Engineer: The target is an HPF/RaiA family ribosome-associated protein from Streptomyces, possibly a single domain of it. The binder is a nanobody, with residues numbered sequentially along each chain.

Target sequence: MTSDKAQATPTVRLRSDGPVDKDTLDYARAKVDAVVSRPGLPAVTGEVRIVRAARHAEHPWLATADLRVGGHQVVVLAEEATGREVVDKLQDRLRRQTDKAAHAWDDGHRAAAPPWRGGRQSA

Starting binder: DVQLVESGGGLVQAGGSLRLSCAASGFTSSTILMYWGRQAPGKGREWVSGIIVVNDDTAYASSVKGRFTISRDNAKNTLYLQMNNLKPEDTALYYCARSDSVFALFDPDDLSHWGQGTQVTVSS

Predicted starting complex, target first:
Amino acid sequence: MTSDKAQATPTVRLRSDGPVDKDTLDYARAKVDAVVSRPGLPAVTGEVRIVRAARHAEHPWLATADLRVGGHQVVVLAEEATGREVVDKLQDRLRRQTDKAAHAWDDGHRAAAPPWRGGRQSA
Amino acid sequence: DVQLVESGGGLVQAGGSLRLSCAASGFTSSTILMYWGRQAPGKGREWVSGIIVVNDDTAYASSVKGRFTISRDNAKNTLYLQMNNLKPEDTALYYCARSDSVFALFDPDDLSHWGQGTQVTVSS
């Protein structure tokens, strides 16, 4: 009977500014966790912010993320008309960017290739 | 060490268009966000549009979405703002900014490096 702490636990802070309702924050927490807690990802840390502008606006919702996925930076920006839409766009962009970071981490984690590697990669 | 120089401002009639440019010079491999902000007379600074350097994801303030377009030319280290269907409310000093953090949109004074700005005046 042992703890299931064999793999790193994701630590991604969620913050908000403006009149962001609890349902939207709960939705954001669930959607972000669904991406960053996927099996096979390296440790994920960082911060997500959800912002709702207080004044009249057609697209008052802004979301940002700045994460580390196994040392690789993942940066996302999204804006939309509703809280649900901005969270969906954030999740979609996070998924794409964390997949790219996971491939980069996996390539670096593999056994070293022969000395000829075709030069150093730029991120 | 990084310089941001805006140009392209001027006087334009309502409904008109302007294209702002921001030339970035100096070395900065740490830049994450480039964005446009503006400050109207007697008002605080507000963000207008931003772009994430690594993937070109964009966002716009609601007051300009559909009318303004942000873009970059990586080869020239230049940020652009195409402003269409301008309104008197768009009158402001427009400045370019860069930051090492996407969170600069929420804390611009502490997280951003600013240019000196270019004036846009929209007459009715």
């Amino acid at each position: 009977m042992t703890s299931d702490k064999a793999q790193a636990t994701p630590t991604v802070r969620l913050r908000s500014d403006g009149p962001v309702d609890k349902d939207t924050l709960d939705y954001a927490r669930a959607k972000v966790d669904a991406v960053v807690s996927r099996p096979g990802l390296p440790a994920v840390t960082g911060e997500v912010r959800i912002v709702r502008a207080a004044r009249h606006a057609e697209h008052p919702w802004l979301a940002t993320a700045d994460l580390r996925v196994g040392g690789h930076q993942v940066v996302v920006l999204a804006e939309e008309a509703t809280g649900r839409e901005v969270v969906d766009k954030l999740q979609d962009r996070l998924r794409r960017q964390t997949d790219k970071a996971a491939h980069a981490w996996d390539d670096g984690h593999r056994a070293a290739a022969p000395p000829w590697r075709g030069g150093r990669q730029s991120a | 060490d990084v310089q941001l120089v805006e140009s392209g401002g001027g006087l334009v009639q309502a409904g008109g268009s302007l294209r702002l440019s921001c030339a970035a010079s100096g070395f900065t491999s740490s830049t994450i966000l480039m964005y446009w902000g503006r400050q109207a007379p007697g008002k605080g600074r507000e963000w207008v549009s931003g772009i994430i350097v690594v993937n070109d994801d964009t966002a716009y303030a609601s007051s300009v979405k559909g009318r303004f377009t942000i873009s970059r030319d990586n080869a020239k280290n230049t940020l652009y703002l195409q402003m269409n269907n301008l309104k008197p409310e768009d009158t402001a000093l427009y400045y370019c900014a860069r930051s090492d953090s996407v969170f600069a949109l929420f804390d611009p004074d502490d997280l951003s490096h600013w240019g000196q700005g270019t004036q846009v005046t929209v007459s009715s």

Where do they meet?

Analyst: Mainly on the target's strands, where hydrophobic L62, V75 and L77 lie alongside T64 and charged E47, R49, D66 and E79. A target loop supplies H59, and a helix supplies R93. Every structure and binding outcome here is computed rather than measured. Each mutant is made from, and compared with, the baseline, meaning the best design so far.

Engineer: The binder's F103, in CDR3, rests against target E47, R49, T64 and D66. Suppose F103I is introduced. What happens to binding?

Analyst: It probably weakens sharply, so F103 stays. No reliable pose emerges. Branched isoleucine may be unable to cover the surface that a flat ring spans.

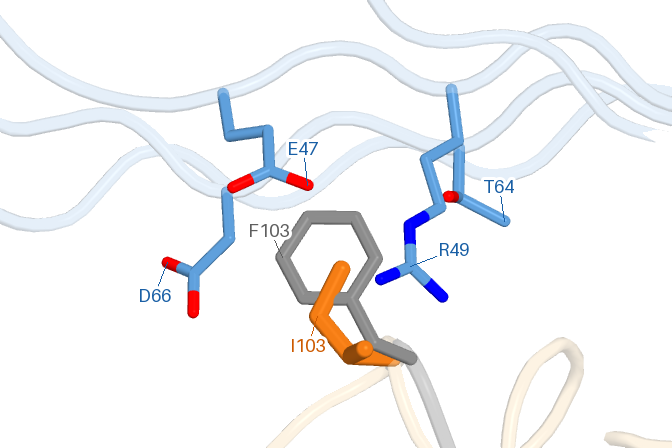
F103I is overlaid on the earlier pose, with the old side chain gray, the new one orange, and target E47, R49, T64 and D66 blue. Each close-up shows one of several predicted models, with close polar atoms joined by dashes; the text counts only contacts that most of the models share.

Engineer: In CDR2, I52 touches target V75 and L77. Is the binder improved by I52V?

Analyst: It appears so, and this becomes the baseline. V52 keeps both contacts, binder D57 gains one with target L77, and binder L105 moves from target L62 to L77. The smaller side chain may let its neighbors settle closer.

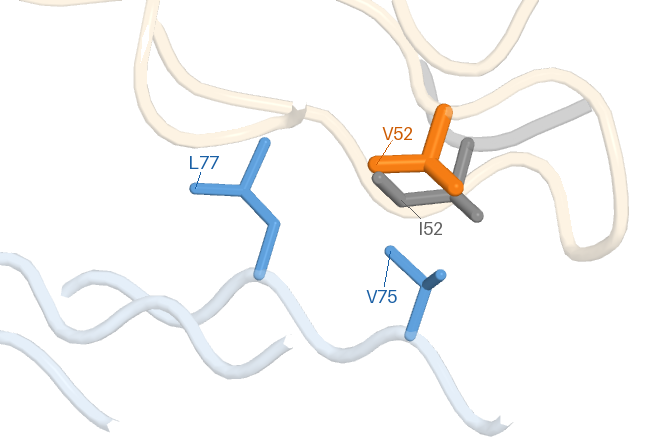
I52V is shown with target V75 and L77.

Engineer: I32, in CDR1, meets target V75, while F103 covers the patch around target R49. Is binding lost with I32S and F103R together?

Analyst: Yes, predicted binding declines, and neither is kept. S32 only grazes target Q73, and R103 puts positive charge near target R49. Binder K65 likewise nears target K89, and binder D57 loses its hold on target L77 and R93. Repulsion and lost packing could both contribute, but the substitutions' effects can't be separated.

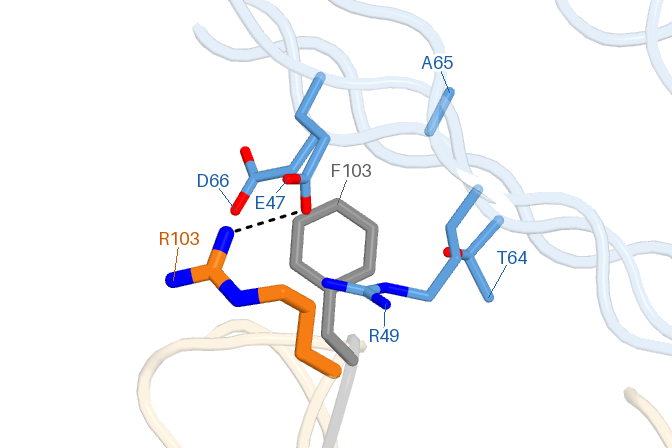
F103R is shown with target E47, R49, T64 and D66.

Engineer: F106, in CDR3, lies against target V51 and L62. Suppose the substitution is F106G. What follows?

Analyst: Binding likely improves greatly, making this the baseline. G106 has no lasting target contact, but the binder's framework W47 gains one with target P60. Perhaps the ring hinders seating, or glycine lets the loop bend more favorably.

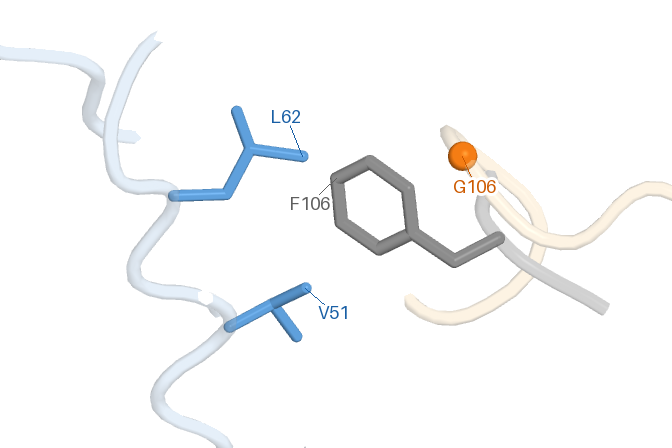
F106G is shown with target V51 and L62.

Engineer: G50, in CDR2, just brushes target L77. Is the binder improved by G50Y?

Analyst: It appears not; predicted binding is far worse, and G50 stays. The mutant has no dependable placement, possibly because tyrosine needs room that isn't there.

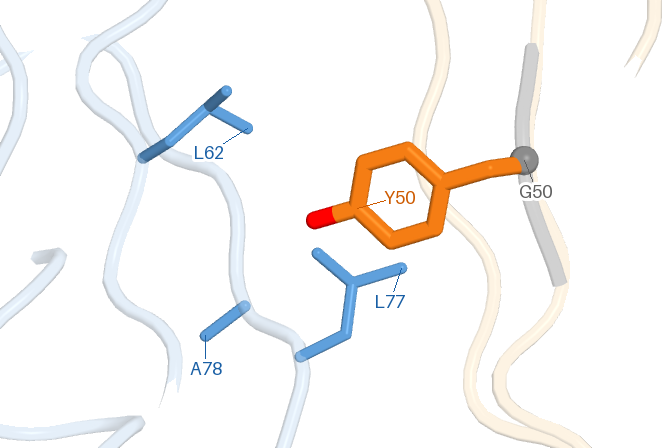
G50Y is overlaid on the earlier pose near target L62, L77 and A78.

Engineer: A59 in CDR2 contacts target L77 and E79, and L105 in CDR3 also contacts that leucine. Is binding lost with A59L plus L105V?

Analyst: Yes, predicted binding falls steeply, so both are dropped. The binder adopts a different pose, with L59 against target D66 and V105 skimming target V75 and Q97. The pair may spoil the fit around target L77, though neither can be blamed alone.

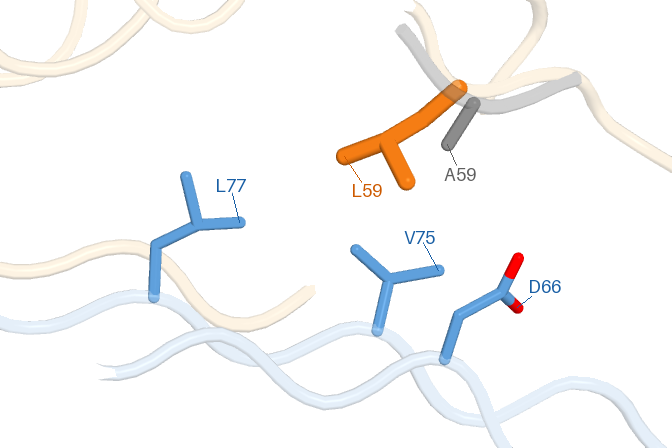
A59L is shown with target D66, V75 and L77, the old binder overlaid on the new pose.

Engineer: In CDR2, V52 sits on target V75 and L77, and A59 on target L77 and E79. Suppose V52A and A59G come together. What then?

Analyst: Binding probably weakens greatly, and the baseline stands. No convincing pose remains. Trimming both side chains may remove too much hydrophobic cover from target L77.

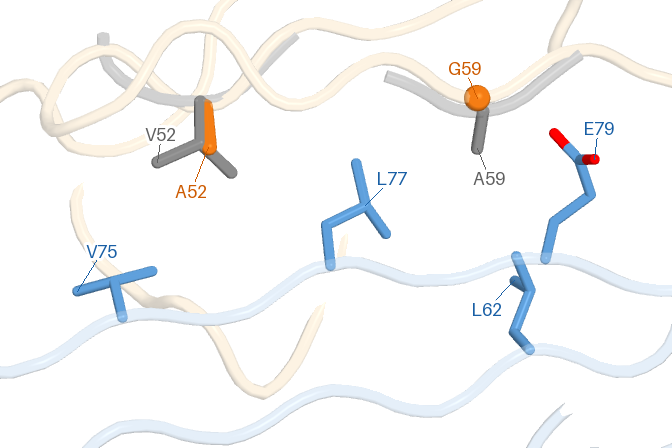
V52A and A59G are overlaid on the earlier pose near target V75, L77 and E79.

Engineer: D57, in CDR2, touches target L77 and R93, hydrogen-bonding to the former's backbone and forming a salt bridge with the latter. Binder A59 meets target L77 and E79. Do D57V and A59E improve the binder?

Analyst: Apparently not; modelled binding is much worse, and neither carries forward. The pose is uncertain. Valine cannot make aspartate's polar bonds, and glutamate might repel target E79, so either could be responsible.

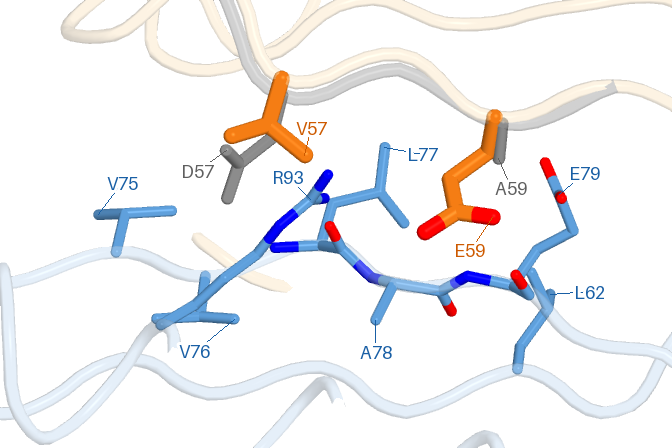
D57V and A59E are overlaid on the earlier pose near target L77, E79 and R93.

Engineer: In CDR3, F103 now spans target E47, R49, T64, A65 and D66. Is binding lost with F103W?

Analyst: Yes, a large loss is predicted, so phenylalanine remains. There is no trustworthy pose. Taken with isoleucine, this suggests that the patch needs a particular size and shape, and that being aromatic isn't enough.

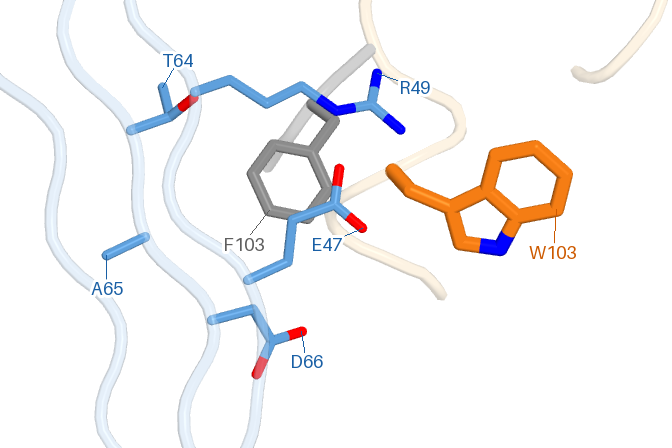
F103W is overlaid on the earlier pose near target E47, R49, T64 and D66.

Engineer: V102, in CDR3, nestles against target T64 and V75. Suppose V102F is introduced. How does binding respond?

Analyst: It likely weakens severely, and V102 stays. The binder finds no clear position, perhaps because the ring crowds a space that fits valine.

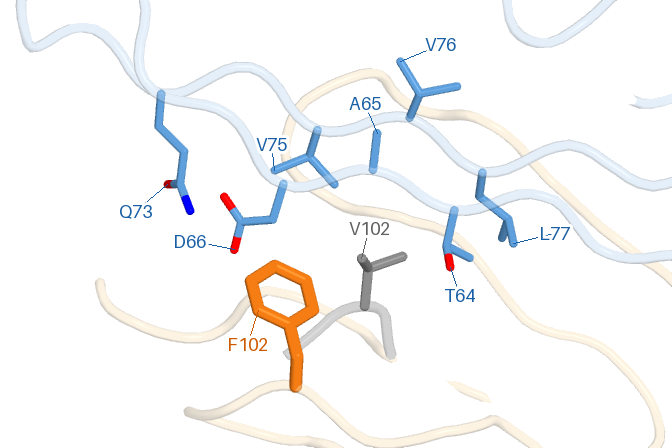
V102F is overlaid on the earlier pose near target T64, D66 and V75.

Engineer: I32, in CDR1, leans on target V75. Is the binder improved by I32Y?

Analyst: It appears not; computed binding drops sharply, and the baseline holds. No pose is well supported. Tyrosine may be too long and rigid for this contact.

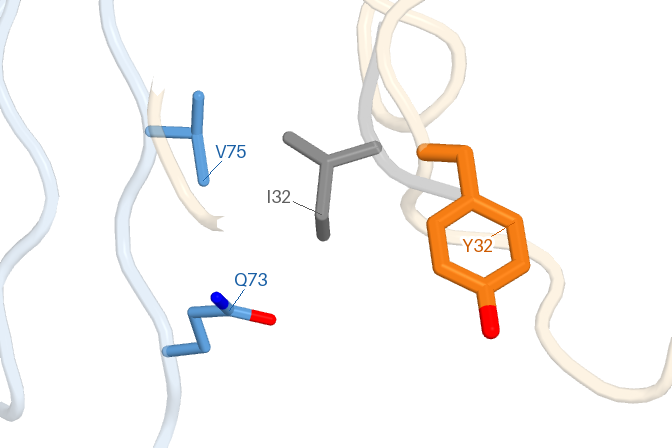
I32Y is overlaid on the earlier pose near target Q73 and V75.

Engineer: D57 links CDR2 to the target's L77 backbone and R93 side chain. Is binding lost with D57F?

Analyst: Yes, it is expected to decline heavily, so D57 is retained. The mutant lacks a reliable pose. Phenylalanine can supply neither the hydrogen bond nor the salt bridge, and its bulk may add to the cost.

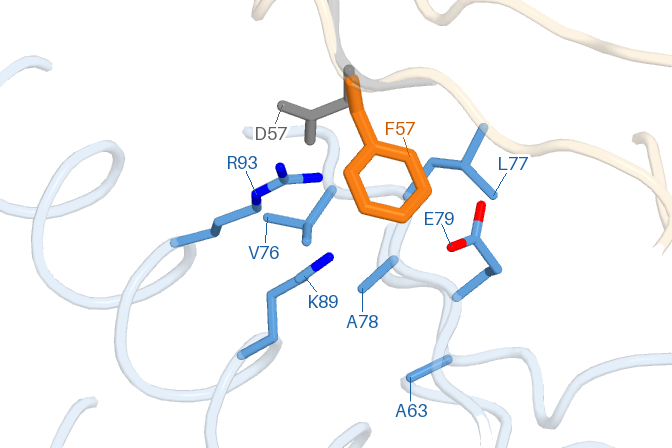
D57F is overlaid on the earlier pose near target L77, K89 and R93.

Engineer: L33, in CDR1, makes only glancing contact with target L77. Suppose L33V is made. What happens?

Analyst: Binding probably becomes much weaker, and L33 stays. V33 has no consistent target contact, the pose shifts, and binder W47 leaves target P60 and L62. Leucine may help position other parts of the binding surface.

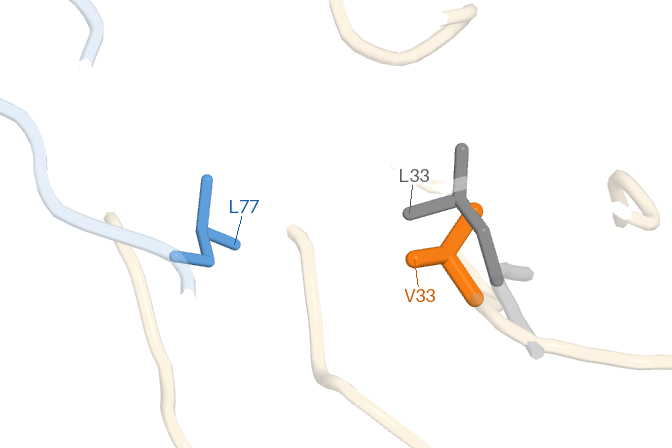
L33V is shown with target L77.

Engineer: Is the binder improved by L33I, at that same light contact with target L77?

Analyst: It appears not; predicted binding is far poorer, and the substitution is dropped. No settled pose emerges. Isoleucine matches leucine in size but branches nearer the backbone, so shape seems to matter.

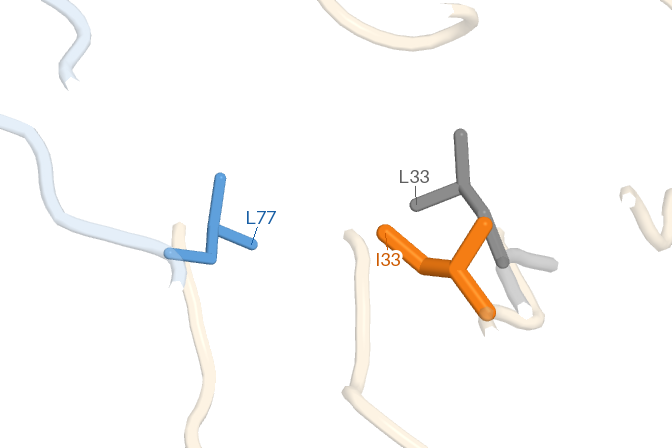
L33I is shown with target L77.

Engineer: And is binding lost with L33F, again replacing the leucine that grazes target L77?

Analyst: Yes, modelled binding falls a long way, leaving the baseline unchanged. F33 makes fuller contact with target L77, while binder S62 loses its packing against target E58. Those contacts hardly explain so large a decline. All three replacements may disturb the binder's own packing.

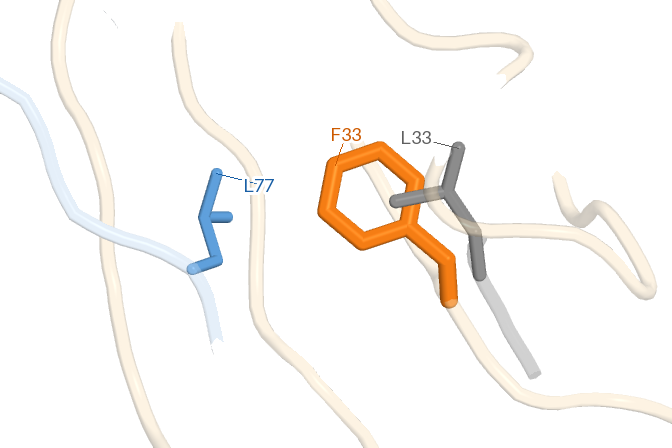
L33F is shown with target L77.

Engineer: I32 in CDR1 touches target V75, while D107 in CDR3 has no stable target contact. Suppose I32L and D107G are combined. What happens to binding?

Analyst: It likely improves, and both enter the baseline. L32 reaches target Q73 as well as V75, and G107 brushes target R49. Binder W47 gains packing and a backbone hydrogen bond with target H59, and binder F103 gains a backbone hydrogen bond to target R49. Leucine's reach or a more flexible CDR3 could be helping, but neither substitution is tested alone.

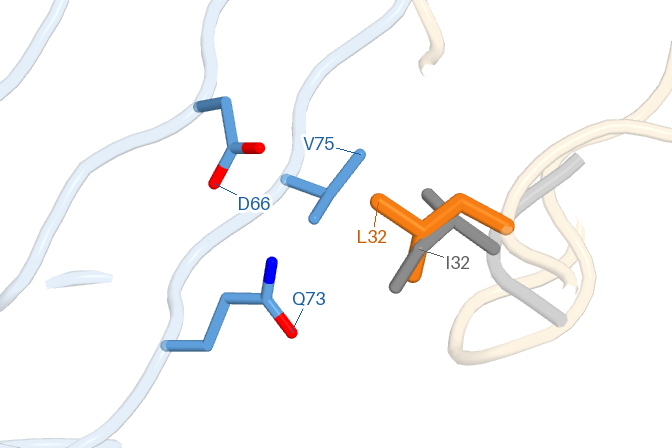
I32L is shown with target D66, Q73 and V75.

Engineer: V102, in CDR3, still contacts target T64 and V75. Is the binder improved by V102T?

Analyst: Apparently not; predicted binding worsens greatly, so valine stays. The binder cannot be placed with confidence. Threonine has nearly valine's shape but swaps a methyl for a hydroxyl, which suggests this contact needs to be nonpolar.

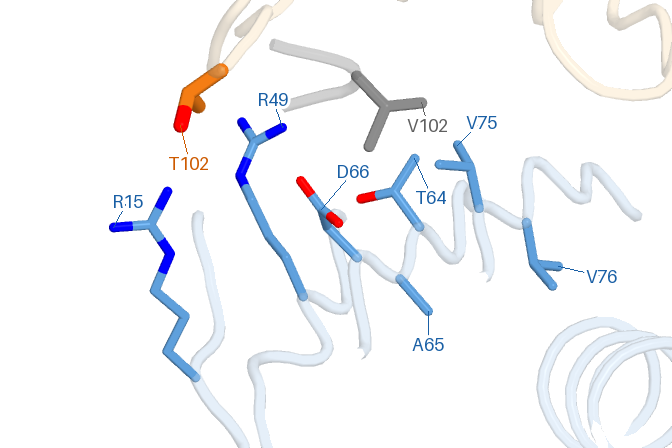
V102T is overlaid on the earlier pose near target T64, D66 and V75.

Engineer: Is binding lost with V102S, at the same contact with target T64 and V75?

Analyst: Yes, a steep decline is predicted, and V102 remains. Again there is no dependable pose. Serine is both smaller and polar, so it probably gives up the hydrophobic fit.

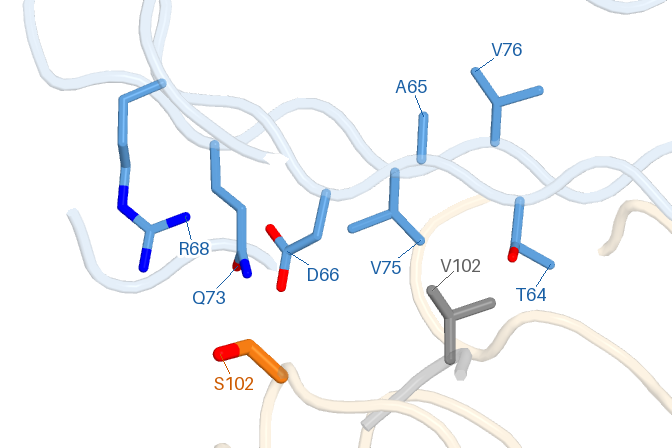
V102S is overlaid on the earlier pose near target T64, D66 and V75.

Engineer: Which design ranks best overall?

Analyst: The one carrying I32L, I52V, F106G and D107G. Its predicted binding is far better than the starting binder's, and its interface is modelled with confidence.

Its sequence is: DVQLVESGGGLVQAGGSLRLSCAASGFTSSTLLMYWGRQAPGKGREWVSGIVVVNDDTAYASSVKGRFTISRDNAKNTLYLQMNNLKPEDTALYYCARSDSVFALGGPDDLSHWGQGTQVTVSS

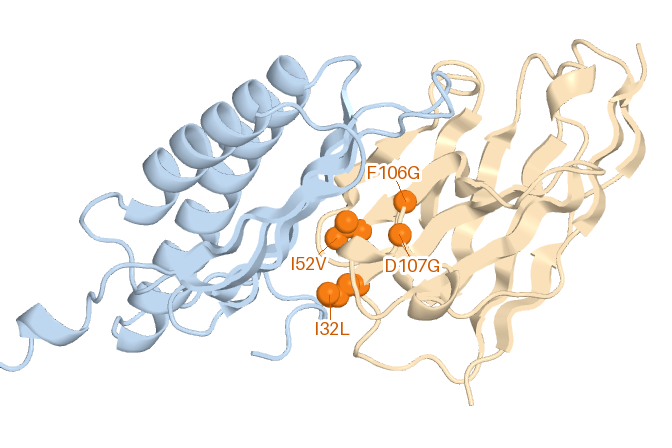
The whole final complex shows the target in pale blue and the binder in pale orange, with side chains that differ from the start as orange spheres.

Engineer: So what does this target want from a binder?

Analyst: The predictions favor modest, nonpolar side chains over the target's strands. Binder L32, V52 and V102 surround target V75, while binder V52, A59 and L105 cover target L77. Phenylalanine is preferred at binder position 103, across the patch from target E47 and R49 to T64 and D66.

They also favor polar anchors around that core. Binder N55 and D57 hydrogen-bond to the target backbone at V75 and L77, and binder D57 and K65 form salt bridges with target R93 and E79, respectively. The framework's W47 and S62 engage the target loop from E58 to P60. Of these binder residues, only D57 is tested by substitution.

In the binder, the predictions argue against aromatic bulk at 32, 50, 57 and 102, polar side chains at 102, and replacing L33, however slight its target contact. Placing like charges near target R49 or E79 also looks unfavorable, though that evidence comes from paired substitutions. Glycine is favored at binder position 106 even though phenylalanine touches more of the target there, so a side chain is best judged by how the whole interface fits.